An arginine on a surface loop marks this site on 50S ribosomal protein L30 from a Candidatus Woesearchaeota archaeon, and an antibody Fv meets it with both chains. All structures and binding changes described here are computed from modelled interfaces, and none is measured.

The target sequence is MSKIIIVQIRGVIGVPKKIKDSLKHLKLGRVNACRVIDDSPAIQGVLDKVKHLITWGVGDDDTLKLLKERGEGPVFALHPPLKGYGRKGVKVPFAKGGAYGDRKDKINDLIKRML

The starting Fv is VH: EVQLQQSGPELVQPGASVKISCKTSGYDFTIANMHWVKQSHGKSLEWIGGIDPLTDKASYKQSFKDKATLTVDKSSSTAYMELNSLTSEDSAVYYCATNNLRYWGQGTLVTVSA VL: DILLTQSPAILSVSPGERVSFSCRASQSVDDDLHWFQQRINGSPRLLIEYASQLQSGIPSRFSGSGSGTDFTLTINSVESEDIADYYCQQDDDDTPTFGSGTKLEIK

Predicted structure:
Amino acid sequence: MSKIIIVQIRGVIGVPKKIKDSLKHLKLGRVNACRVIDDSPAIQGVLDKVKHLITWGVGDDDTLKLLKERGEGPVFALHPPLKGYGRKGVKVPFAKGGAYGDRKDKINDLIKRML
Amino acid sequence: EVQLQQSGPELVQPGASVKISCKTSGYDFTIANMHWVKQSHGKSLEWIGGIDPLTDKASYKQSFKDKATLTVDKSSSTAYMELNSLTSEDSAVYYCATNNLRYWGQGTLVTVSA
Amino acid sequence: DILLTQSPAILSVSPGERVSFSCRASQSVDDDLHWFQQRINGSPRLLIEYASQLQSGIPSRFSGSGSGTDFTLTINSVESEDIADYYCQQDDDDTPTFGSGTKLEIK
């Protein structure tokens, strides 16, 4: 069973209520908050709705272990990432050199910069 | 190291305005909202408002909507709060804080006197 | 609007004693409840995020517990440097609200 690590990369000031409610469904709402959840088609739908405010990917065993050392979850309060979220900023998708959206296994590198 | 350096103390007349600065370093200014908090002498902390430096959108506690104006200058990584029409009730220490209130400025004392 | 009620207003203890601070939310905040310390003439200092996640650099004598509406901050052996005001805080849509605070005094 794959674990998805989700990180909120932007705050919610000025964000429409519908989008804020979708983040609350993930138990997110604060920048740098991190959630671990089981992958499912339902979760992928929620991720797509809020993709511009988050980044995510498949967690490896080492990264999940490091997160458990910070607390029991499901939400982990992380530090801001060393060197930021992405070279081209938080308004650009990860796939294009920015920050938001699916970063696949590269989520593990991001988490380690936030511990 | 993350630092929030606020401008120095202000002694002002009733009816005047003051603009407090909060210069930041050690993190990406655009990734976290900047919040402003009031603390009157001997009292609790009271949120004034917050601003998203990326979008320039601000949100205010209702009681401060006509009192405070929040702005940012991304080029200098500096946030500002302007307080207008000052009265003695506005005398307080004002803090800036960011990254979910993890990092705080040192506070700016504003004293409103006759 | 979520109201945070802290009790008692003042705690007076001897060094080495265990002390607990109470915070009650007017409605459930799940575990989105945070604790701050403010020493005299100092800025607020984050101690605990998400009810129980101790911040880096905070002594292990501090701990937090609770979920929903009732939350507790505990110092298991008070030291003189712990003299301060303690606040609980929660966010709703990036809108922080704070409790009224509890002052810790050393006898």

Numbering runs sequentially along each chain. Antibody residues are marked heavy or light, and the other numbered residues belong to the target. The arginine, Arg30, forms salt bridges with light Glu49 and Asp91 and hydrogen bonds with light His34 and heavy Asn100. The heavy chain also covers the loop from Arg10 to Gly14, while light CDR3 faces the helix bearing Lys20 and Lys24. Each mutant is compared with the parent, the best design so far.

Aspartate in place of light His34, with glutamate in place of light Gln53, is predicted to weaken binding greatly. In the parent, the histidine lies against Arg30 and the glutamine hydrogen bonds to the backbone of Val75 and Ala77. Carboxylates cannot donate hydrogen bonds, which may matter, but the mutant has no reliable pose to inspect.

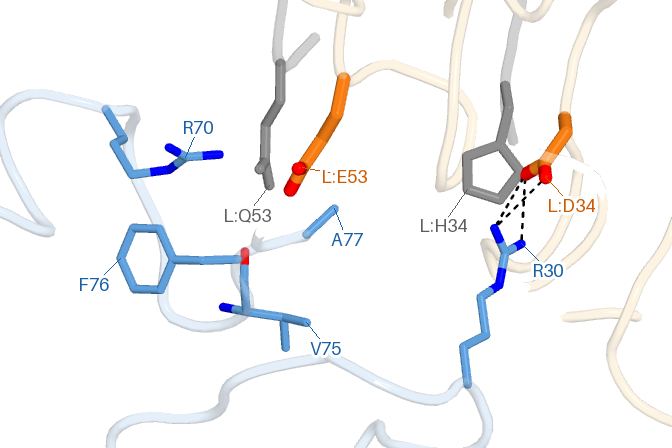
Light Asp34 and Glu53 near Arg30, Val75 and Ala77, with old side chains gray, new ones orange and the target blue. Here and below, any dashes link polar atoms that lie close in one sampled model; the text counts only contacts that most of the models share.

For binding to the target, glycine in place of heavy Ile31 with aspartate in place of heavy Asn99 is predicted to be detrimental. The isoleucine rests on Tyr85, and the asparagine bonds to Asn32 beside Pro80. Glycine removes a packing surface and aspartate adds a charge, although the uncertain pose leaves the cause open.

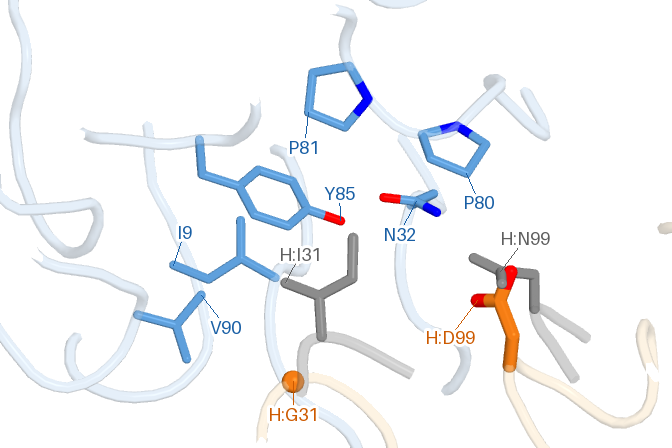
Heavy Gly31 and Asp99 near Asn32, Pro80 and Tyr85.

The mutant with methionine in place of heavy Gly50 and asparagine in place of light Asp94 is modelled as strongly affinity-lowering. The glycine grazes Ile13, and the aspartate bonds to the backbone of Val12. Methionine may crowd the loop, but again no dependable pose emerges.

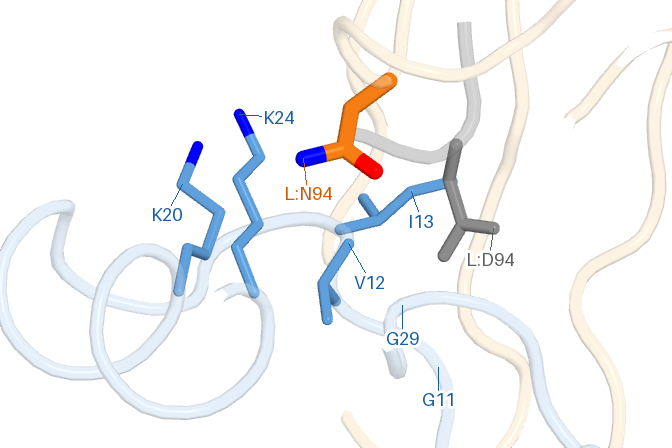
Light Asn94, laid onto the parent's pose, near Val12, Ile13 and Lys20.

Glutamine in place of heavy Ile31, with aspartate in place of heavy Asn33, greatly improves predicted binding. Where the asparagine only packed against Ile13, the aspartate also reaches Gly11 and hydrogen bonds to the backbone of Val12 and Ile13. Exposed backbone NH groups are good partners for a carboxylate, a plausible source of the gain. Heavy His35 and Ser59 close on Ile13 too, while the glutamine only brushes Tyr85 and heavy CDR3 loses packing on His79 and Pro80. This mutant becomes the parent.

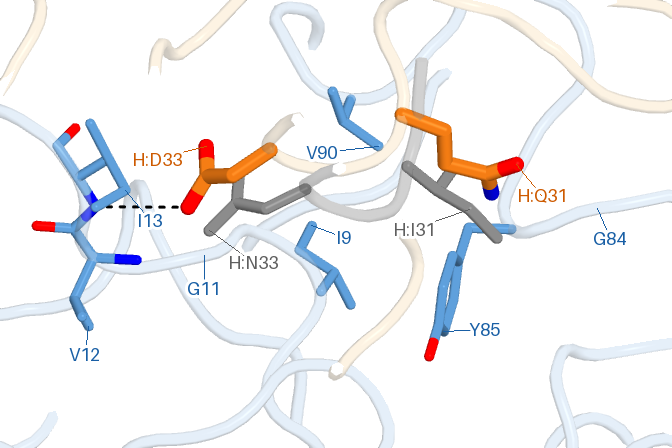
Heavy Gln31 and Asp33 near Gly11, Val12, Ile13 and Tyr85.

Glycine in place of heavy Asp56 with glutamine in place of light Asp31 is computed to be beneficial for binding. Neither aspartate has a lasting target contact, nor does the glycine, and the glutamine merely skims Gly73 and Pro74. The contacts do not explain the gain. Both substitutions are carried forward.

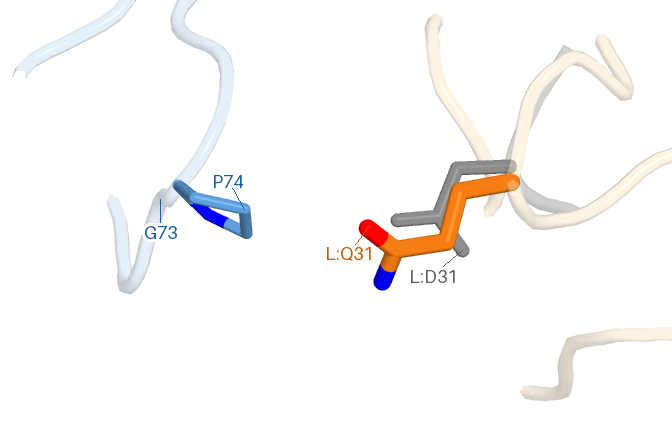
Light Gln31 near Gly73 and Pro74.

The mutant with serine in place of heavy Asp52 and isoleucine in place of light Pro96 is predicted to be affinity-enhancing. Heavy position 52, in CDR2, trades a salt bridge with Arg10 for packing on Ile13, and a small neutral side chain may sit better beside that hydrophobic residue. Light position 96 makes no steady contact in either form, but nearby light Asp93 gains a salt bridge with Lys17. The pair joins the parent.

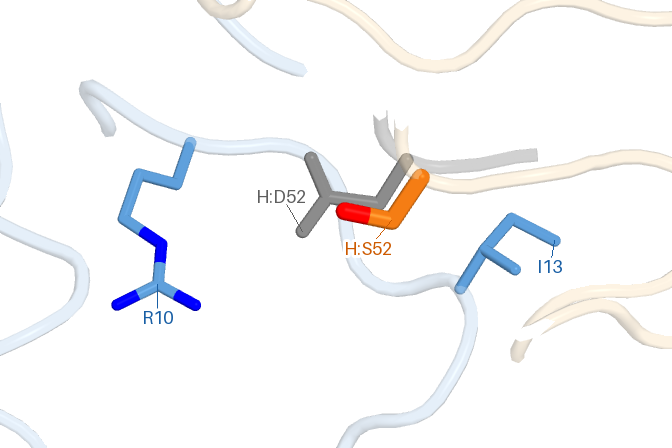
Heavy Ser52 near Arg10 and Ile13.

Aspartates in place of heavy Ser52 and heavy Asn99 weaken binding in the model. The bridge to Arg10 returns at the expense of packing on Ile13, and heavy Leu54 loses Val90. Heavy position 99 remains at the fringe of Asn32 and Pro80. An added salt bridge need not repay the packing lost around it.

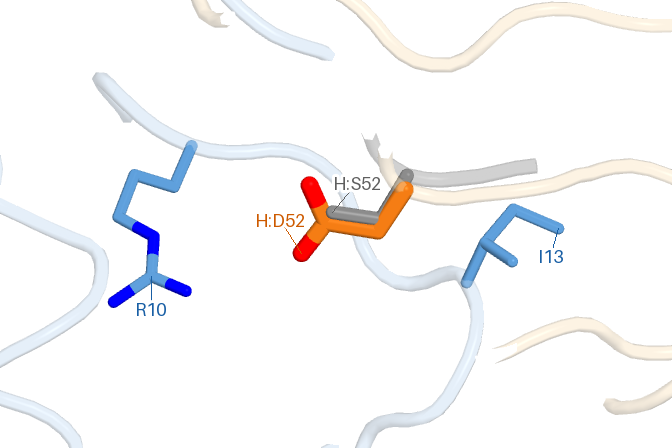
Heavy Asp52 near Arg10 and Ile13.

For predicted binding, aspartate in place of heavy Leu54 with alanine in place of heavy Lys57 is about neutral. The leucine packs on Arg10, Val90 and Lys91, whereas the aspartate forms salt bridges with the two basic residues. The alanine gives up the lysine's packing on Gly14, and heavy His35 and Ser59 slip from Ile13. Gains and losses may cancel, and the parent stays.

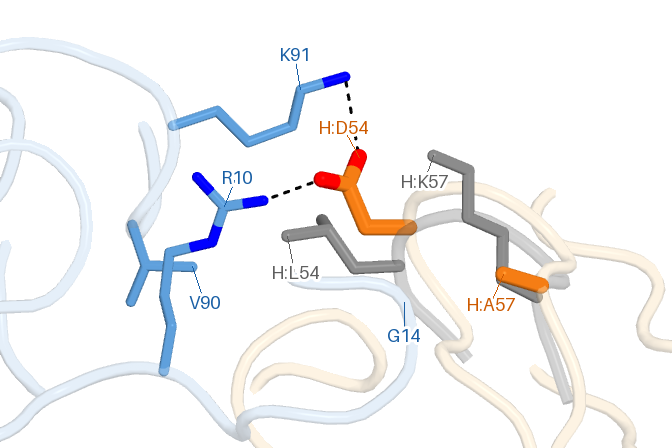
Heavy Asp54 and Ala57 near Arg10, Gly14, Val90 and Lys91.

The mutant with threonine in place of heavy Asp33 and arginine in place of light Tyr50 is computed to be sharply affinity-lowering. It removes the carboxylate that holds the backbone of Val12 and Ile13, and replaces a ring lying on Arg30, Val75 and Ala77 with a positive charge. Either could be costly, but the pose is too uncertain to tell.

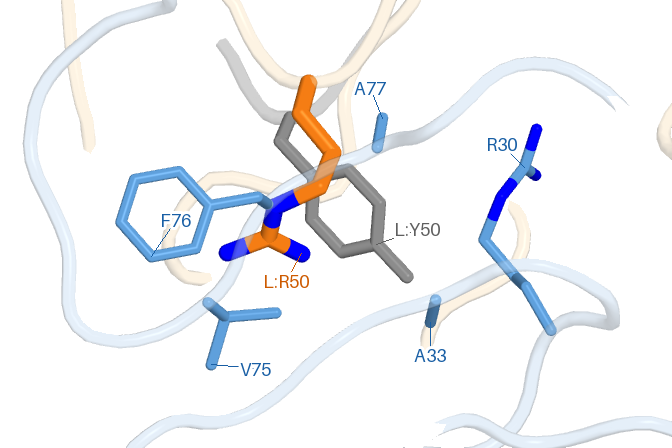
Light Arg50 near Arg30, Val75 and Ala77.

Aspartate in place of heavy Ser52, with histidine in place of light Gln53, is expected to weaken binding greatly. This time the aspartate both bridges to Arg10 and touches Ile13. The histidine keeps the glutamine's contact with Phe76 and its backbone bond to Ala77, but loses the bond to Val75. Light Asp93 also loses its bridges to Lys17 and Lys24, so the damage appears to spread across the interface.

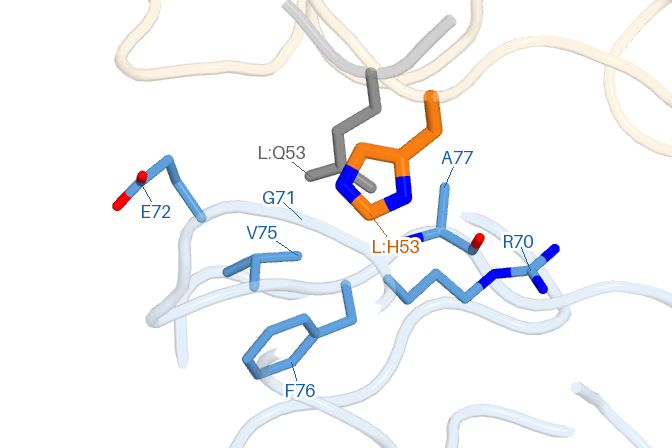
Light His53 near Val75, Phe76 and Ala77.

For binding to the target, glutamine in place of heavy Asn99 with serine in place of light Gln53 is modelled as detrimental. The longer heavy-chain residue now bonds to Asn32 and packs on Pro80. The serine, however, only grazes Ala77, apparently too short to make the two backbone bonds along the strand. That loss probably outweighs the gain.

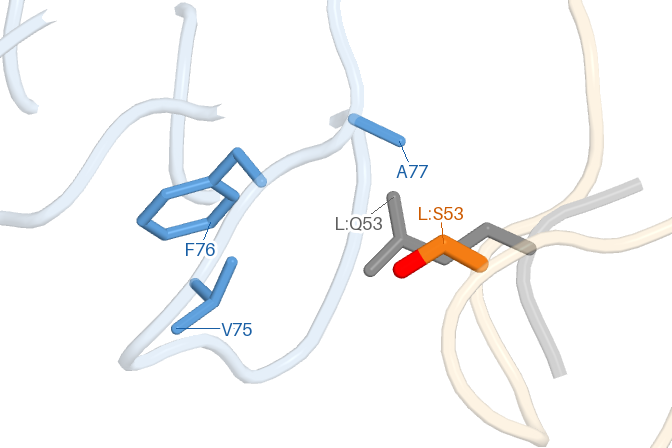
Light Ser53 near Val75, Phe76 and Ala77.

The mutant with isoleucine in place of heavy Gln31 and threonine in place of heavy Asn100 is predicted to be affinity-lowering. Packing on Tyr85 and Arg30 survives, as does the backbone bond to Arg30. Each substitution, though, removes an amide and its hydrogen bond: the one the glutamine makes to Asn32 in this parent, and the asparagine's to the backbone of Val31. Either loss could account for the result.

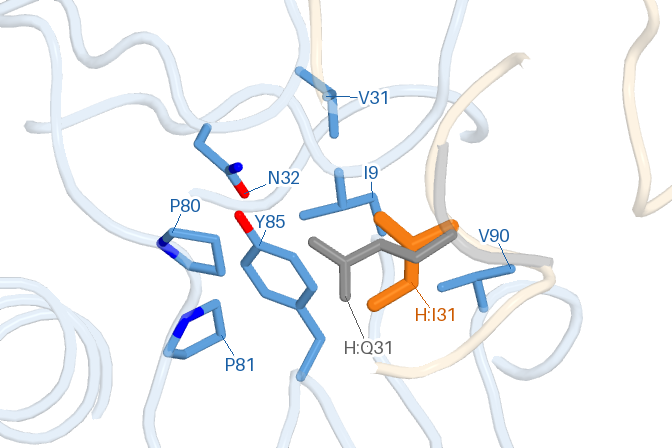
Heavy Ile31 near Asn32 and Tyr85.

Phenylalanine in place of heavy Lys57, with tyrosine in place of light Asp93, has little effect on predicted binding. The phenylalanine covers Gly14 as the lysine did. The tyrosine gives up salt bridges with Lys17 and Lys24, but lies along the helix and hydrogen bonds to Asp21, which probably repelled the aspartate. The exchange seems even, and the parent is kept.

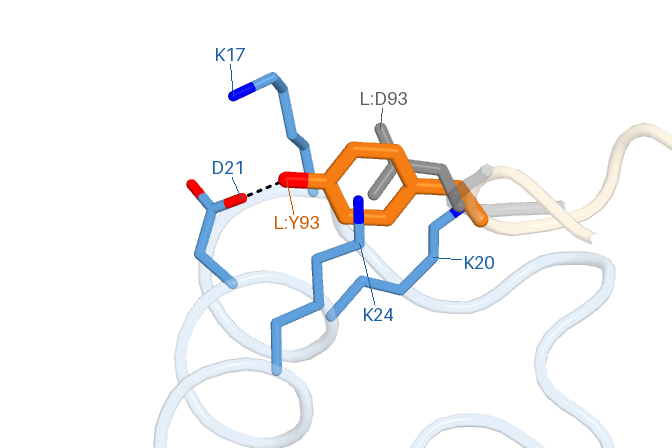
Light Tyr93 near Lys17, Lys20, Asp21 and Lys24.

Isoleucine in place of heavy Leu54 with leucine in place of light Glu49 is computed to be roughly neutral for binding. The isoleucine keeps Arg10 and Lys91 but loses Val90. The leucine, in the framework, keeps Ala77 but cannot bridge to Arg30. New hydrogen bonds from heavy Asn99 and Arg102 may compensate, and the parent is unchanged.

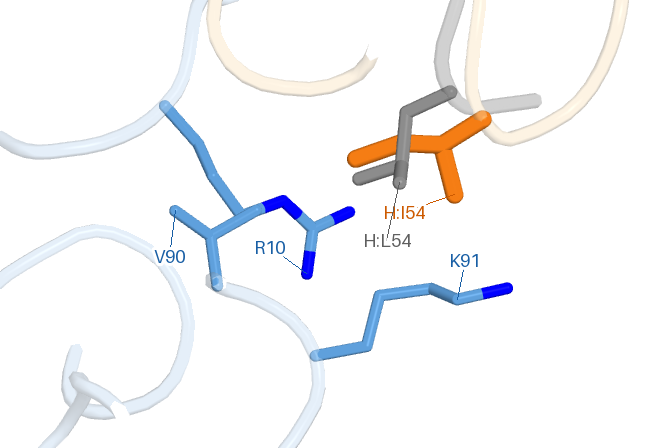
Heavy Ile54 near Arg10, Val90 and Lys91.

The mutant with phenylalanine in place of heavy Asp33 and threonine in place of heavy Asn100 is modelled as strongly affinity-lowering. Both original side chains bond to target backbone, at Val12 and Ile13 and at Val31 respectively. A phenyl ring cannot do so, although without a trustworthy pose the explanation is tentative.

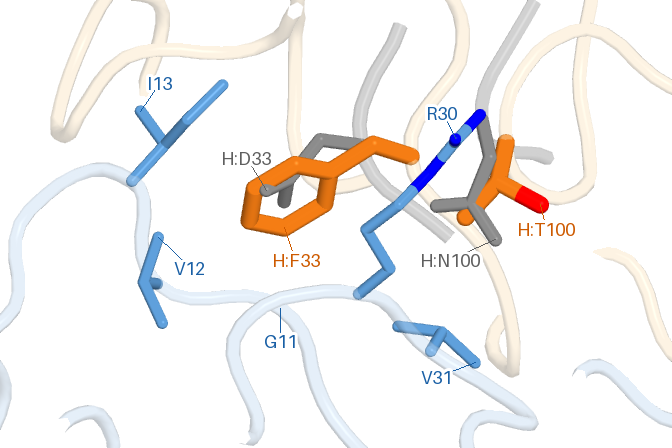
Heavy Phe33 and Thr100 near Val12, Ile13, Arg30 and Val31.

Isoleucine in place of heavy Leu54, with serine in place of heavy Ala58, leaves predicted binding much the same. Here the isoleucine keeps all the leucine's partners, Arg10, Val90 and Lys91, and the serine, like the alanine, hardly reaches Ile13. Neither substitution is retained.

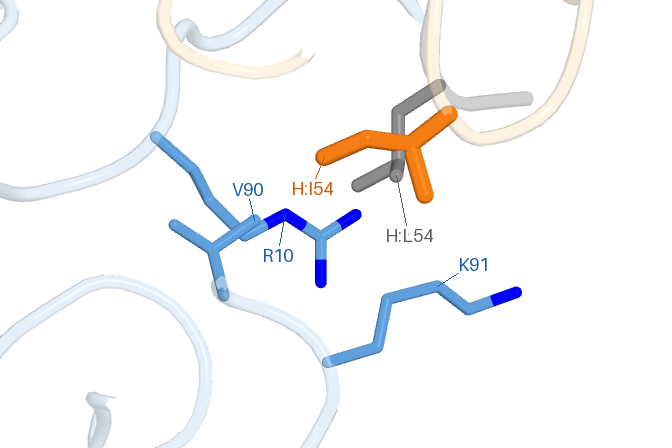
Heavy Ile54 beside Arg10, Val90 and Lys91.

For binding to the target, leucine in place of heavy Asp33 with tryptophan in place of light Asp94 is predicted to be highly detrimental. The leucine still packs on Gly11 and Ile13 but makes no backbone bonds, and heavy His35 and Ser52 lose Ile13. The tryptophan spreads over Val12, Lys20, Lys24 and Gly29 at the cost of a salt bridge with Lys20. Hydrophobic bulk appears a poor replacement for these polar contacts.

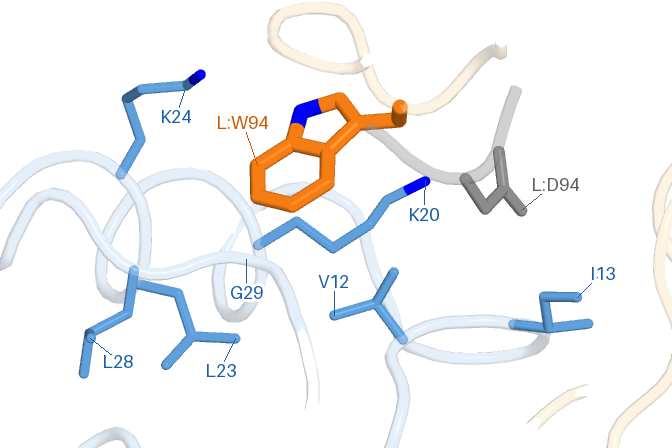
Light Trp94 near Val12, Lys20, Lys24 and Gly29.

The mutant with asparagine in place of heavy Asp33 and lysine in place of heavy Arg102 is computed to be strongly affinity-lowering. Despite its similar shape, asparagine loses the backbone bonds to Val12 and Ile13, and heavy His35 and Ser59 leave Ile13. Heavy Asn100 also loses its backbone bond to Arg30. Since the arginine and lysine both only brush the loop around His79, the missing carboxylate is the likelier cause.

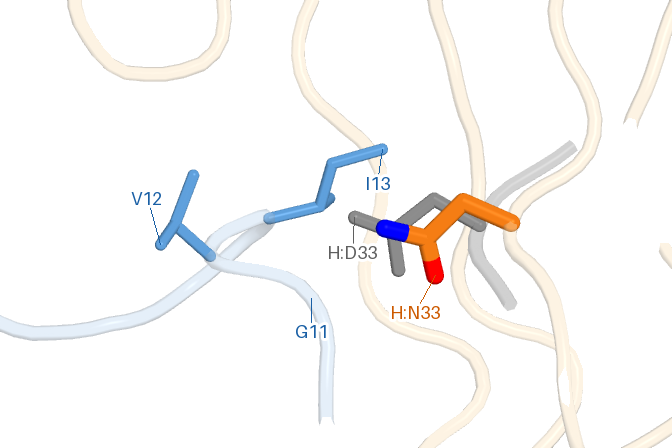
Heavy Asn33 near Gly11, Val12 and Ile13.

The best design is the standing parent, with heavy Gln31, Asp33, Ser52 and Gly56 and light Gln31 and Ile96. Its modelled interface is confident, and it is predicted to bind far better than the starting Fv.

Its sequence is VH: EVQLQQSGPELVQPGASVKISCKTSGYDFTQADMHWVKQSHGKSLEWIGGISPLTGKASYKQSFKDKATLTVDKSSSTAYMELNSLTSEDSAVYYCATNNLRYWGQGTLVTVSA VL: DILLTQSPAILSVSPGERVSFSCRASQSVDQDLHWFQQRINGSPRLLIEYASQLQSGIPSRFSGSGSGTDFTLTINSVESEDIADYYCQQDDDDTITFGSGTKLEIK

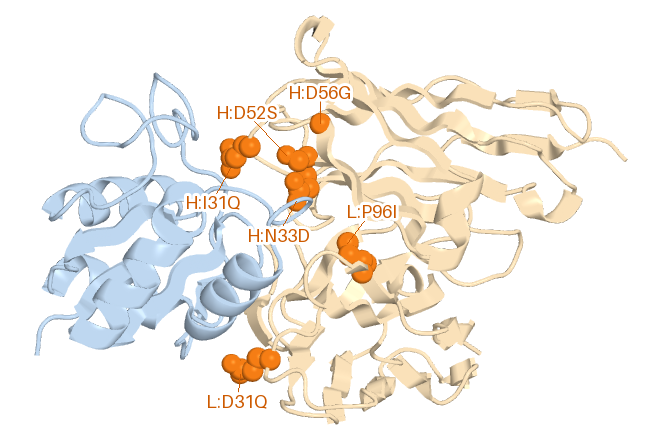
The final complex, with the target pale blue, the Fv pale orange and side chains that differ from the start as orange spheres.

The predictions favor a binder that satisfies this target's exposed backbone, though paired substitutions make each individual assignment an inference. The clearest preference is for aspartate at heavy position 33, facing Val12 and Ile13, with heavy His35, Ser52 and Ser59 packed around Ile13. Glutamine suits light position 53 along Val75 and Ala77, and amides suit heavy positions 31 and 100. Arg30 sits among light His34, Tyr50 and Asp91, and light Asp94 pairs with Lys20. Heavy positions 54 and 57 and light positions 49 and 93 appear more tolerant. The models argue against uncharged replacements for heavy Asp33, against shortening light Gln53, and against adding acids simply because the site is basic, as at heavy positions 52 and 99.